The target is a YbaK/aminoacyl-tRNA synthetase-associated domain-containing protein from unclassified Candidatus Micrarchaeota.

Target sequence: MGEEQFNEIKRVLDSLSVAYEVIEHEAVRTSEEAAAVRGTRLSQGVKAMVIRIKAGGKKVFLVAALPADRRVDLAKLAERLKGELKLARPEEILEVTGCEVGGVPPLGHGLPILFDSSIFAEPEVEFNAGLKTRSIKVSSEGLRKAFESIGAAEFDLASSS

Starting nanobody sequence: QVQLQESGGGLVQAGGSLRLSCAASERTISKYIMGWFRQGPGKEREFAAAIYWNGRNPYYADSVKGRFTISRDNDKNTVYLQMNSLKPDDTAVYYCAAASQLNVVNLFEPSAYNYWGQGTQVTVSS

Every structure and effect described here is predicted, and none is measured.

If arginine is put in place of Asn106 in the binder's CDR3 (numbering each chain sequentially), binding is predicted to go up. Neither residue holds a steady contact with the target, so the contacts do not explain the gain. This variant becomes the parent sequence.

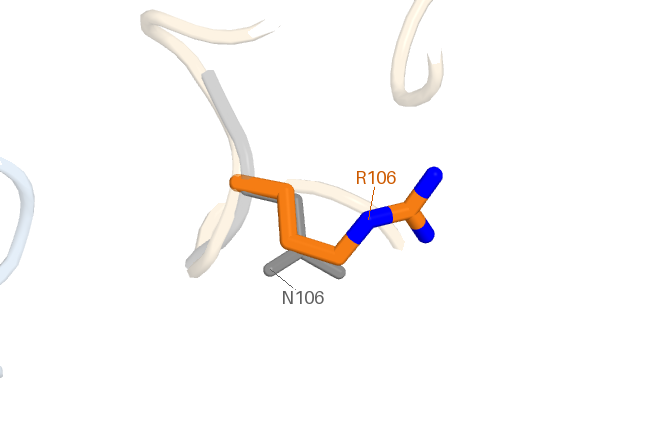
Arginine in place of Asn106, with no target residue near enough to draw; close-ups show old side chains in gray, new ones in orange and target residues in blue. Here and below, any dashes link polar atoms that lie close in one sampled model; only those that persist from model to model count as bonds in the text.

Were the binder to take on phenylalanine in place of Gln101 and alanine in place of Leu102, the predicted result would be a loss of binding. In CDR3, Gln101 rests on target Pro112 and Gly151 and hydrogen-bonds to the backbone of Ile113, Ile150 and Gly151. Phenylalanine has no polar side-chain group and keeps only the Pro112 contact. Leu102 lies against target Ala153 and Phe155, whereas alanine only grazes Leu81. Either loss could matter, and the parent sequence stands.

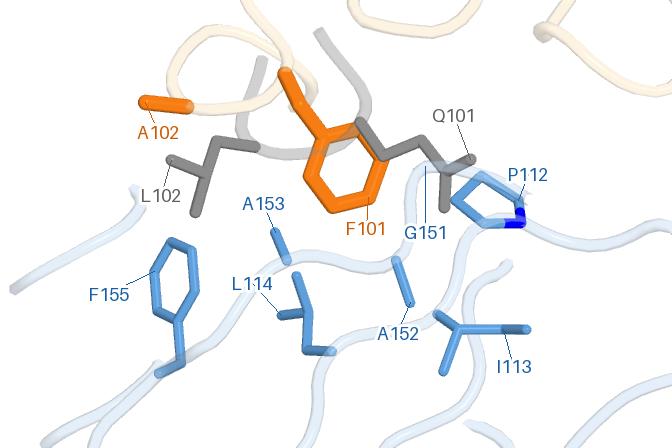
Phenylalanine in place of Gln101 and alanine in place of Leu102, with target Pro112, Ile113, Gly151, Ala153 and Phe155.

With threonine in place of Pro58 in CDR2, predicted binding is roughly maintained. Neither residue engages the target steadily. Binder Trp53 gains a contact with target Gly110 without evident benefit, and the change is not kept.

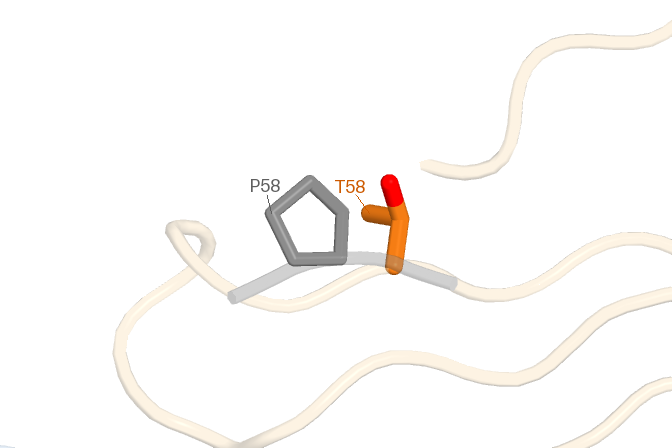
Threonine in place of Pro58, with no target residue close enough to show.

Adding arginine in place of Trp53 and lysine in place of Leu102 is expected to make binding tighter. In CDR2, Arg53 keeps tryptophan's contact with target Ile150 and adds a hydrogen bond to its backbone. Lys102 retains target Ala153 but gives up Phe155, while binder Tyr59 gains a hydrogen bond to the backbone of target Lys59. The added bonds may explain the gain, although neither change is tested alone. Both enter the parent sequence.

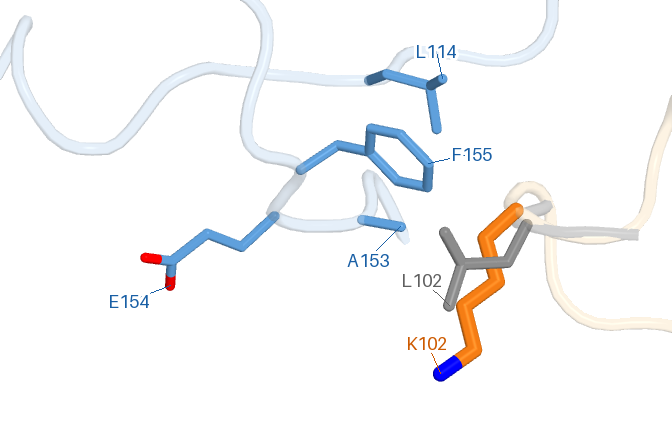
Lysine in place of Leu102, with target Leu114, Ala153, Glu154 and Phe155.

Methionine in place of Gln101, together with tyrosine in place of Phe108, makes predicted binding far weaker. Methionine touches target Pro112 but cannot reproduce the amide's bonds to the backbone. Phe108, also in CDR3, lies against target Ala55, Lys58 and Val60, of which tyrosine keeps only Lys58. Elsewhere, binder Arg53 trades its bond to target Ile150 for a salt bridge with Glu8, binder Tyr60 loses its backbone bond to Lys58, and binder Val104 leaves target Leu62. A new contact between binder Leu107 and target Val60 apparently cannot compensate, and the variant is dropped.

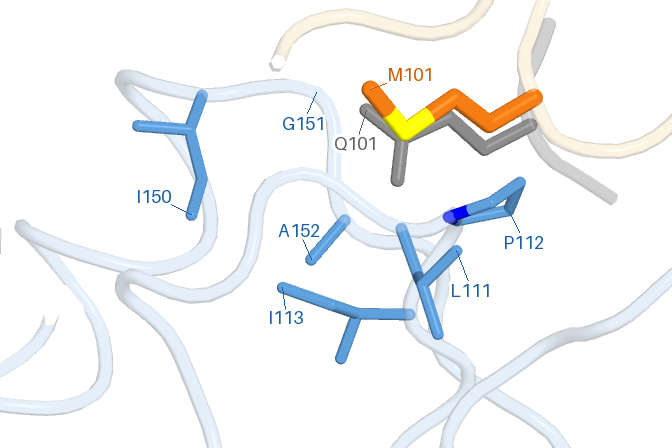
Methionine in place of Gln101, with target Pro112, Ile113, Ile150 and Gly151.

If tyrosine in place of Phe108 is applied alone, computed binding goes down sharply. The ring still meets target Lys58 and Val60 but loses Ala55, and binder Leu107 again reaches Val60. The added hydroxyl probably fits poorly where a nonpolar ring edge sits. This change suffices for a large loss, so the previous result says little about methionine. Phe108 stays.

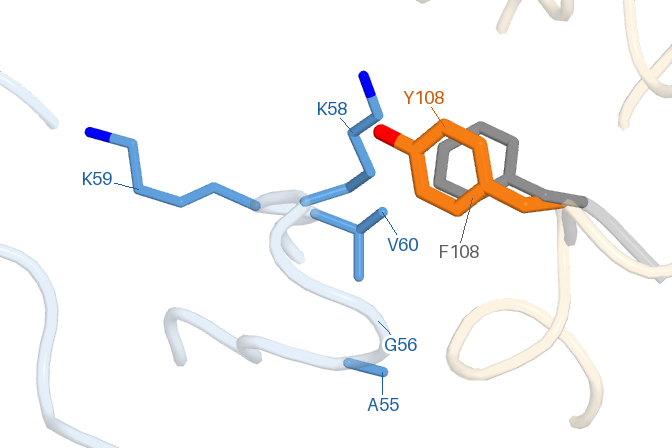
Tyrosine in place of Phe108, with target Ala55, Gly56, Lys58 and Val60.

Were the binder to carry leucine in place of Ile29, the model would show essentially no change in binding. This CDR1 position has no lasting target contact with either isomer, and the parent sequence is retained.

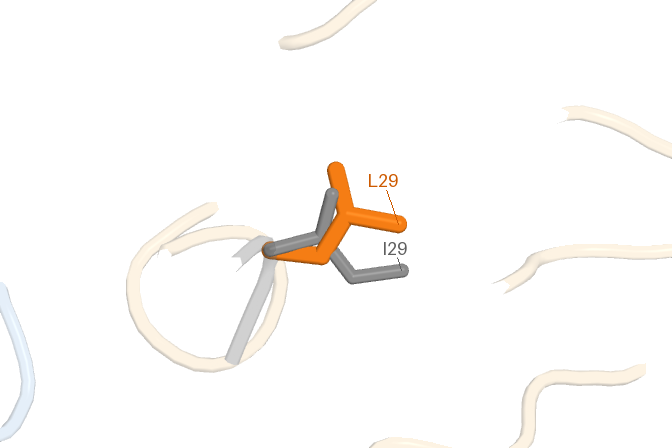
Leucine in place of Ile29, with no target residue in drawing range.

With methionine in place of Arg56 and tryptophan in place of Val105, predicted binding is greatly reduced. In CDR2, the salt bridge from Arg56 to target Glu4 gives way to a glancing contact with Val96. In CDR3, tryptophan keeps valine's contacts with target Ile53 and Leu81 and also reaches Phe155. The large ring may crowd this hydrophobic patch, but its effect cannot be separated from that of the lost charge. Neither change is kept.

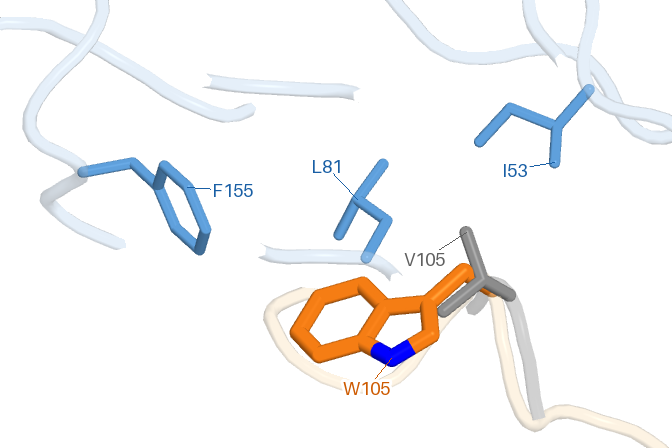
Tryptophan in place of Val105, with target Ile53, Leu81 and Phe155.

Introducing leucine in place of Tyr52 and histidine in place of Arg56 is expected to make binding weaker. In CDR2, Tyr52 hydrogen-bonds to the backbone of target Phe61 while its ring covers Leu111 and Pro112. Leucine preserves only the Pro112 contact, and histidine loses the salt bridge to target Glu4 without finding another steady partner. Binder Leu107 picks up target Val60, but the lost contacts seem to outweigh it, and the variant is set aside.

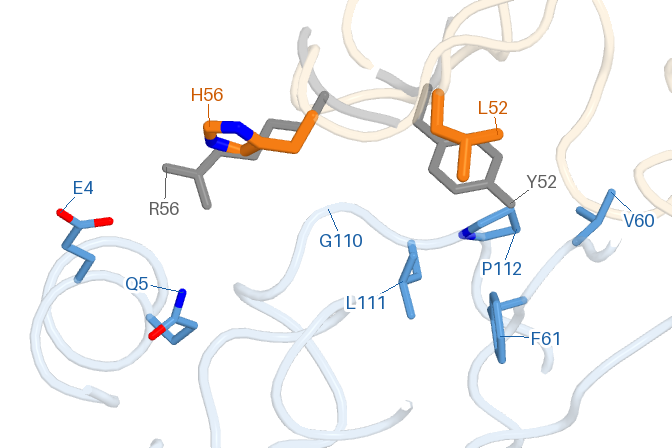
Leucine in place of Tyr52 and histidine in place of Arg56, with target Glu4, Phe61, Leu111 and Pro112.

Glutamate in place of Tyr52 makes modelled binding weaker. It still touches target Leu111 and Pro112, but the bond to Phe61 disappears, as does that from binder Tyr59 to target Lys59. Both replacements for Tyr52 lose the Phe61 bond, suggesting that the site favors a ring that holds a hydroxyl against the target backbone. The parent sequence keeps tyrosine.

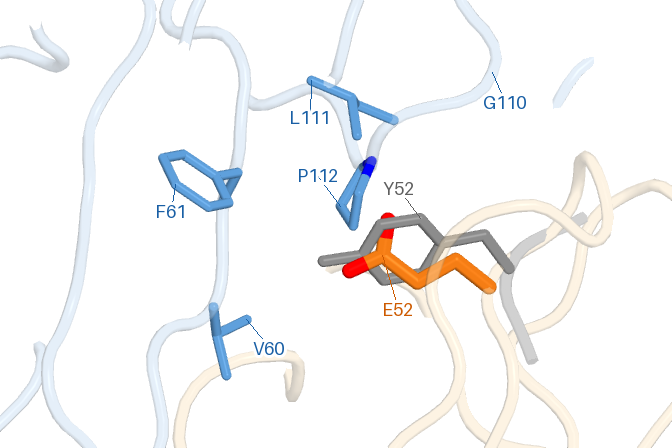
Glutamate in place of Tyr52, with target Phe61, Leu111 and Pro112.

If the binder receives tyrosine in place of both Arg53 and Phe108, binding is predicted to go down. Tyr53 leaves target Ile150 for Gly110 and Leu111, bonding to the Leu111 backbone. Tyr108 holds target Ala55 and Lys58 but loses Val60. Binder Asn54, Tyr59 and Tyr60 also lose their hydrogen bonds to target His109, Lys59 and Lys58, respectively. Because Tyr108 alone is very costly, the loss cannot be assigned to Tyr53. The variant is dropped.

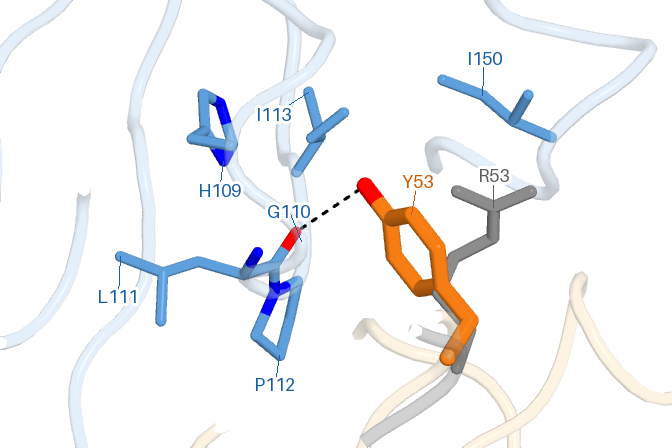
Tyrosine in place of Arg53, with target His109, Gly110, Leu111 and Ile150.

Were the binder to take on tyrosine in place of Asn54 and arginine in place of Val104, the result would be a large predicted loss of binding. In the parent sequence, Asn54 of CDR2 bonds to the backbone of target His109 and rests on Gly110, while Val104 of CDR3 sits among target Val60, Leu62 and Pro112. The variant cannot be placed reliably on the target, so its contacts are unknown. A long, charged side chain in a nonpolar site is one plausible cause, and extra bulk at position 54 is another. Both changes are discarded.

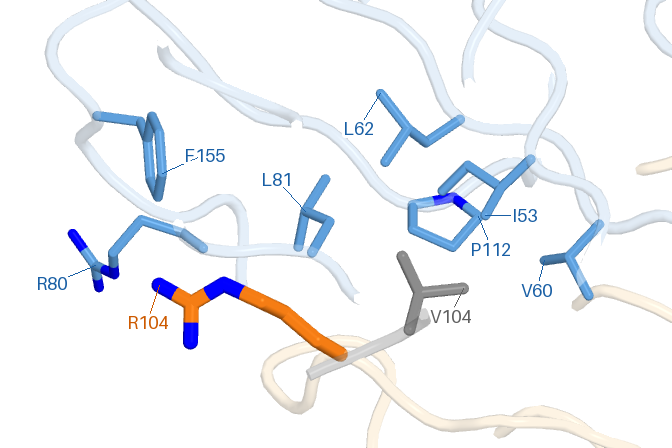
Arginine in place of Val104, with target Ile53, Val60, Leu62 and Pro112.

With alanine in place of Asn114 in CDR3, computed binding is about the same. Neither residue contacts the target consistently. The salt bridge between binder Arg56 and target Glu4 disappears, which suggests that it contributes little. The parent sequence is unchanged.

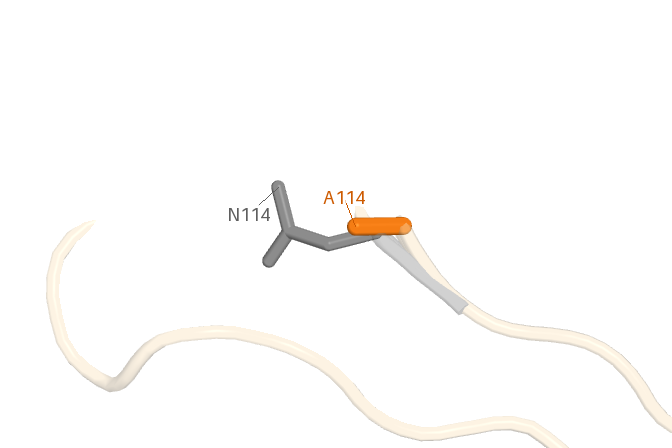
Alanine in place of Asn114, with no target residue near enough to appear.

Adding aspartate in place of Ser30 and lysine in place of Ile33 is predicted to make binding much weaker. In CDR1, Ser30 only brushes target Ile150, whereas Ile33 sits against Pro112. No dependable bound arrangement emerges for the variant. A charge beside the nonpolar proline may be unfavorable, but the two changes are not separated, and neither is kept.

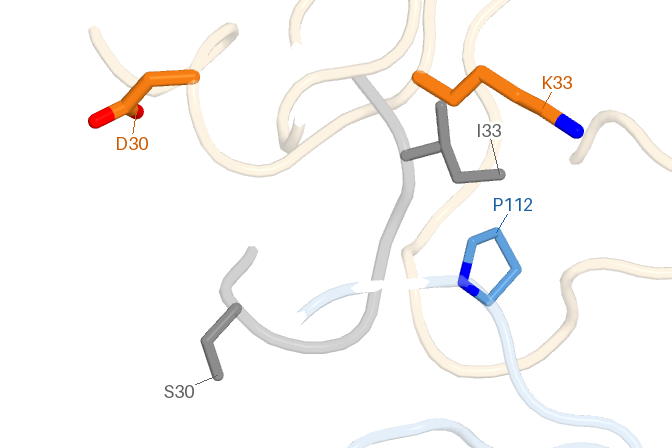
Lysine in place of Ile33 and aspartate in place of Ser30, with target Pro112.

Arginine in place of Lys31 makes little difference to predicted binding. Both long, basic side chains extend from CDR1 along target Ser149, Ile150 and Gly151. Arginine adds a hydrogen bond to the backbone of target Glu148, perhaps merely replacing a bond to water. Lys31 stays.

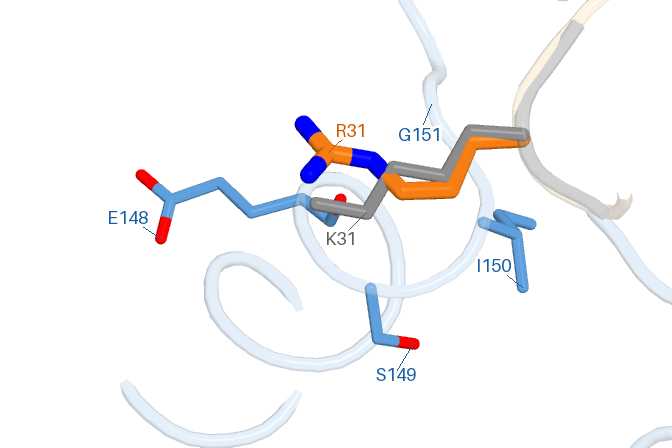
Arginine in place of Lys31, with target Glu148, Ser149, Ile150 and Gly151.

If lysine in place of Ser30 and histidine in place of Asn54 are applied, modelled binding falls steeply. Lysine only skims target Ser149 and Ile150. Histidine stays on target Gly110 and both touches and hydrogen-bonds to Glu8, but the bond to the His109 backbone is gone. Both variants that replace Asn54 fare very poorly, consistent with a preference for its small amide, although neither isolates it. The parent sequence stands.

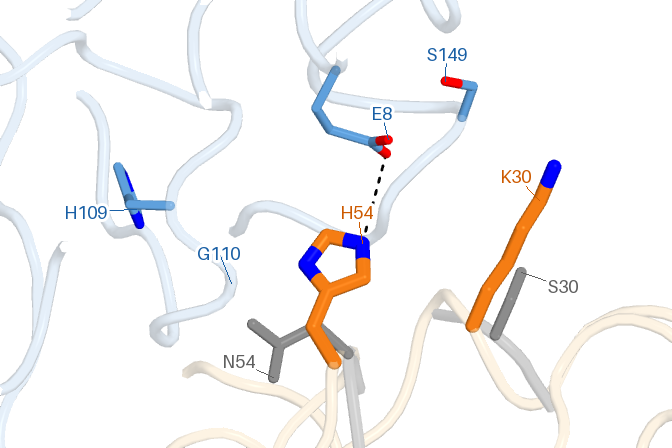
Histidine in place of Asn54 and lysine in place of Ser30, with target Glu8, His109, Gly110 and Ser149.

Were the binder to take on leucine in place of Ala99 and proline in place of Ser100, the result would be a large improvement in predicted binding. Neither CDR3 position contacts the target steadily before or after, and a new contact between binder Phe108 and target Gly56 hardly explains so large a gain. Proline may stiffen the loop beside Gln101, and leucine may improve packing within the binder, but both ideas are inferences. The pair is carried forward.

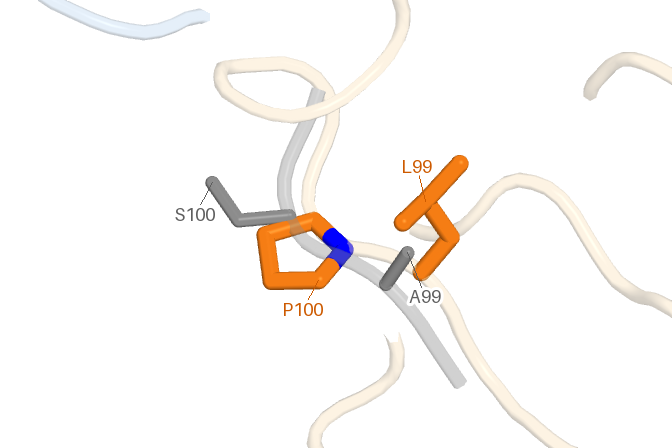
Leucine in place of Ala99 and proline in place of Ser100, with no target residue close enough to draw.

The best design combines Arg53, Leu99, Pro100, Lys102 and Arg106. It is predicted to bind far better than the starting nanobody, and its interface is modelled with confidence.

Final sequence: QVQLQESGGGLVQAGGSLRLSCAASERTISKYIMGWFRQGPGKEREFAAAIYRNGRNPYYADSVKGRFTISRDNDKNTVYLQMNSLKPDDTAVYYCAALPQKNVVRLFEPSAYNYWGQGTQVTVSS

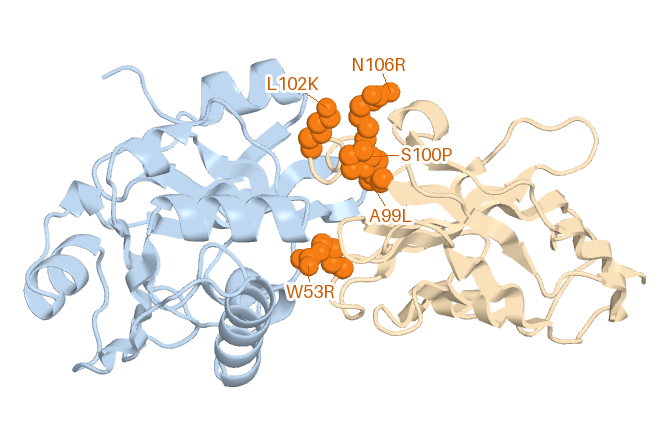
The final complex, with the target in pale blue, the binder in pale orange and side chains that differ from the start as orange spheres.

The predictions favor a binder that hydrogen-bonds to this target's backbone while covering the nonpolar surface nearby. Those bonds come from the binder's Gln101 amide (to Ile113, Ile150 and Gly151), its Asn54 amide (to His109), the hydroxyls of Tyr52 and Tyr59 (to Phe61 and Lys59), and Arg53 (to Ile150). Framework Tyr60 and Asp62 hold target Lys58 through a backbone hydrogen bond and a salt bridge. For packing, the predictions favor an unsubstituted phenyl ring at binder position 108 and, less certainly, compact aliphatic side chains at 33, 104 and 105, facing target Pro112, Leu62, Ile53 and Leu81. They also favor Arg106 and the Leu99–Pro100 pair in CDR3, despite their lack of steady target contacts.

The clearest changes to avoid are tyrosine in place of Phe108 and glutamate in place of Tyr52. Paired changes also caution against rings at binder positions 54, 101 and 105 and positive charges at 33 and 104.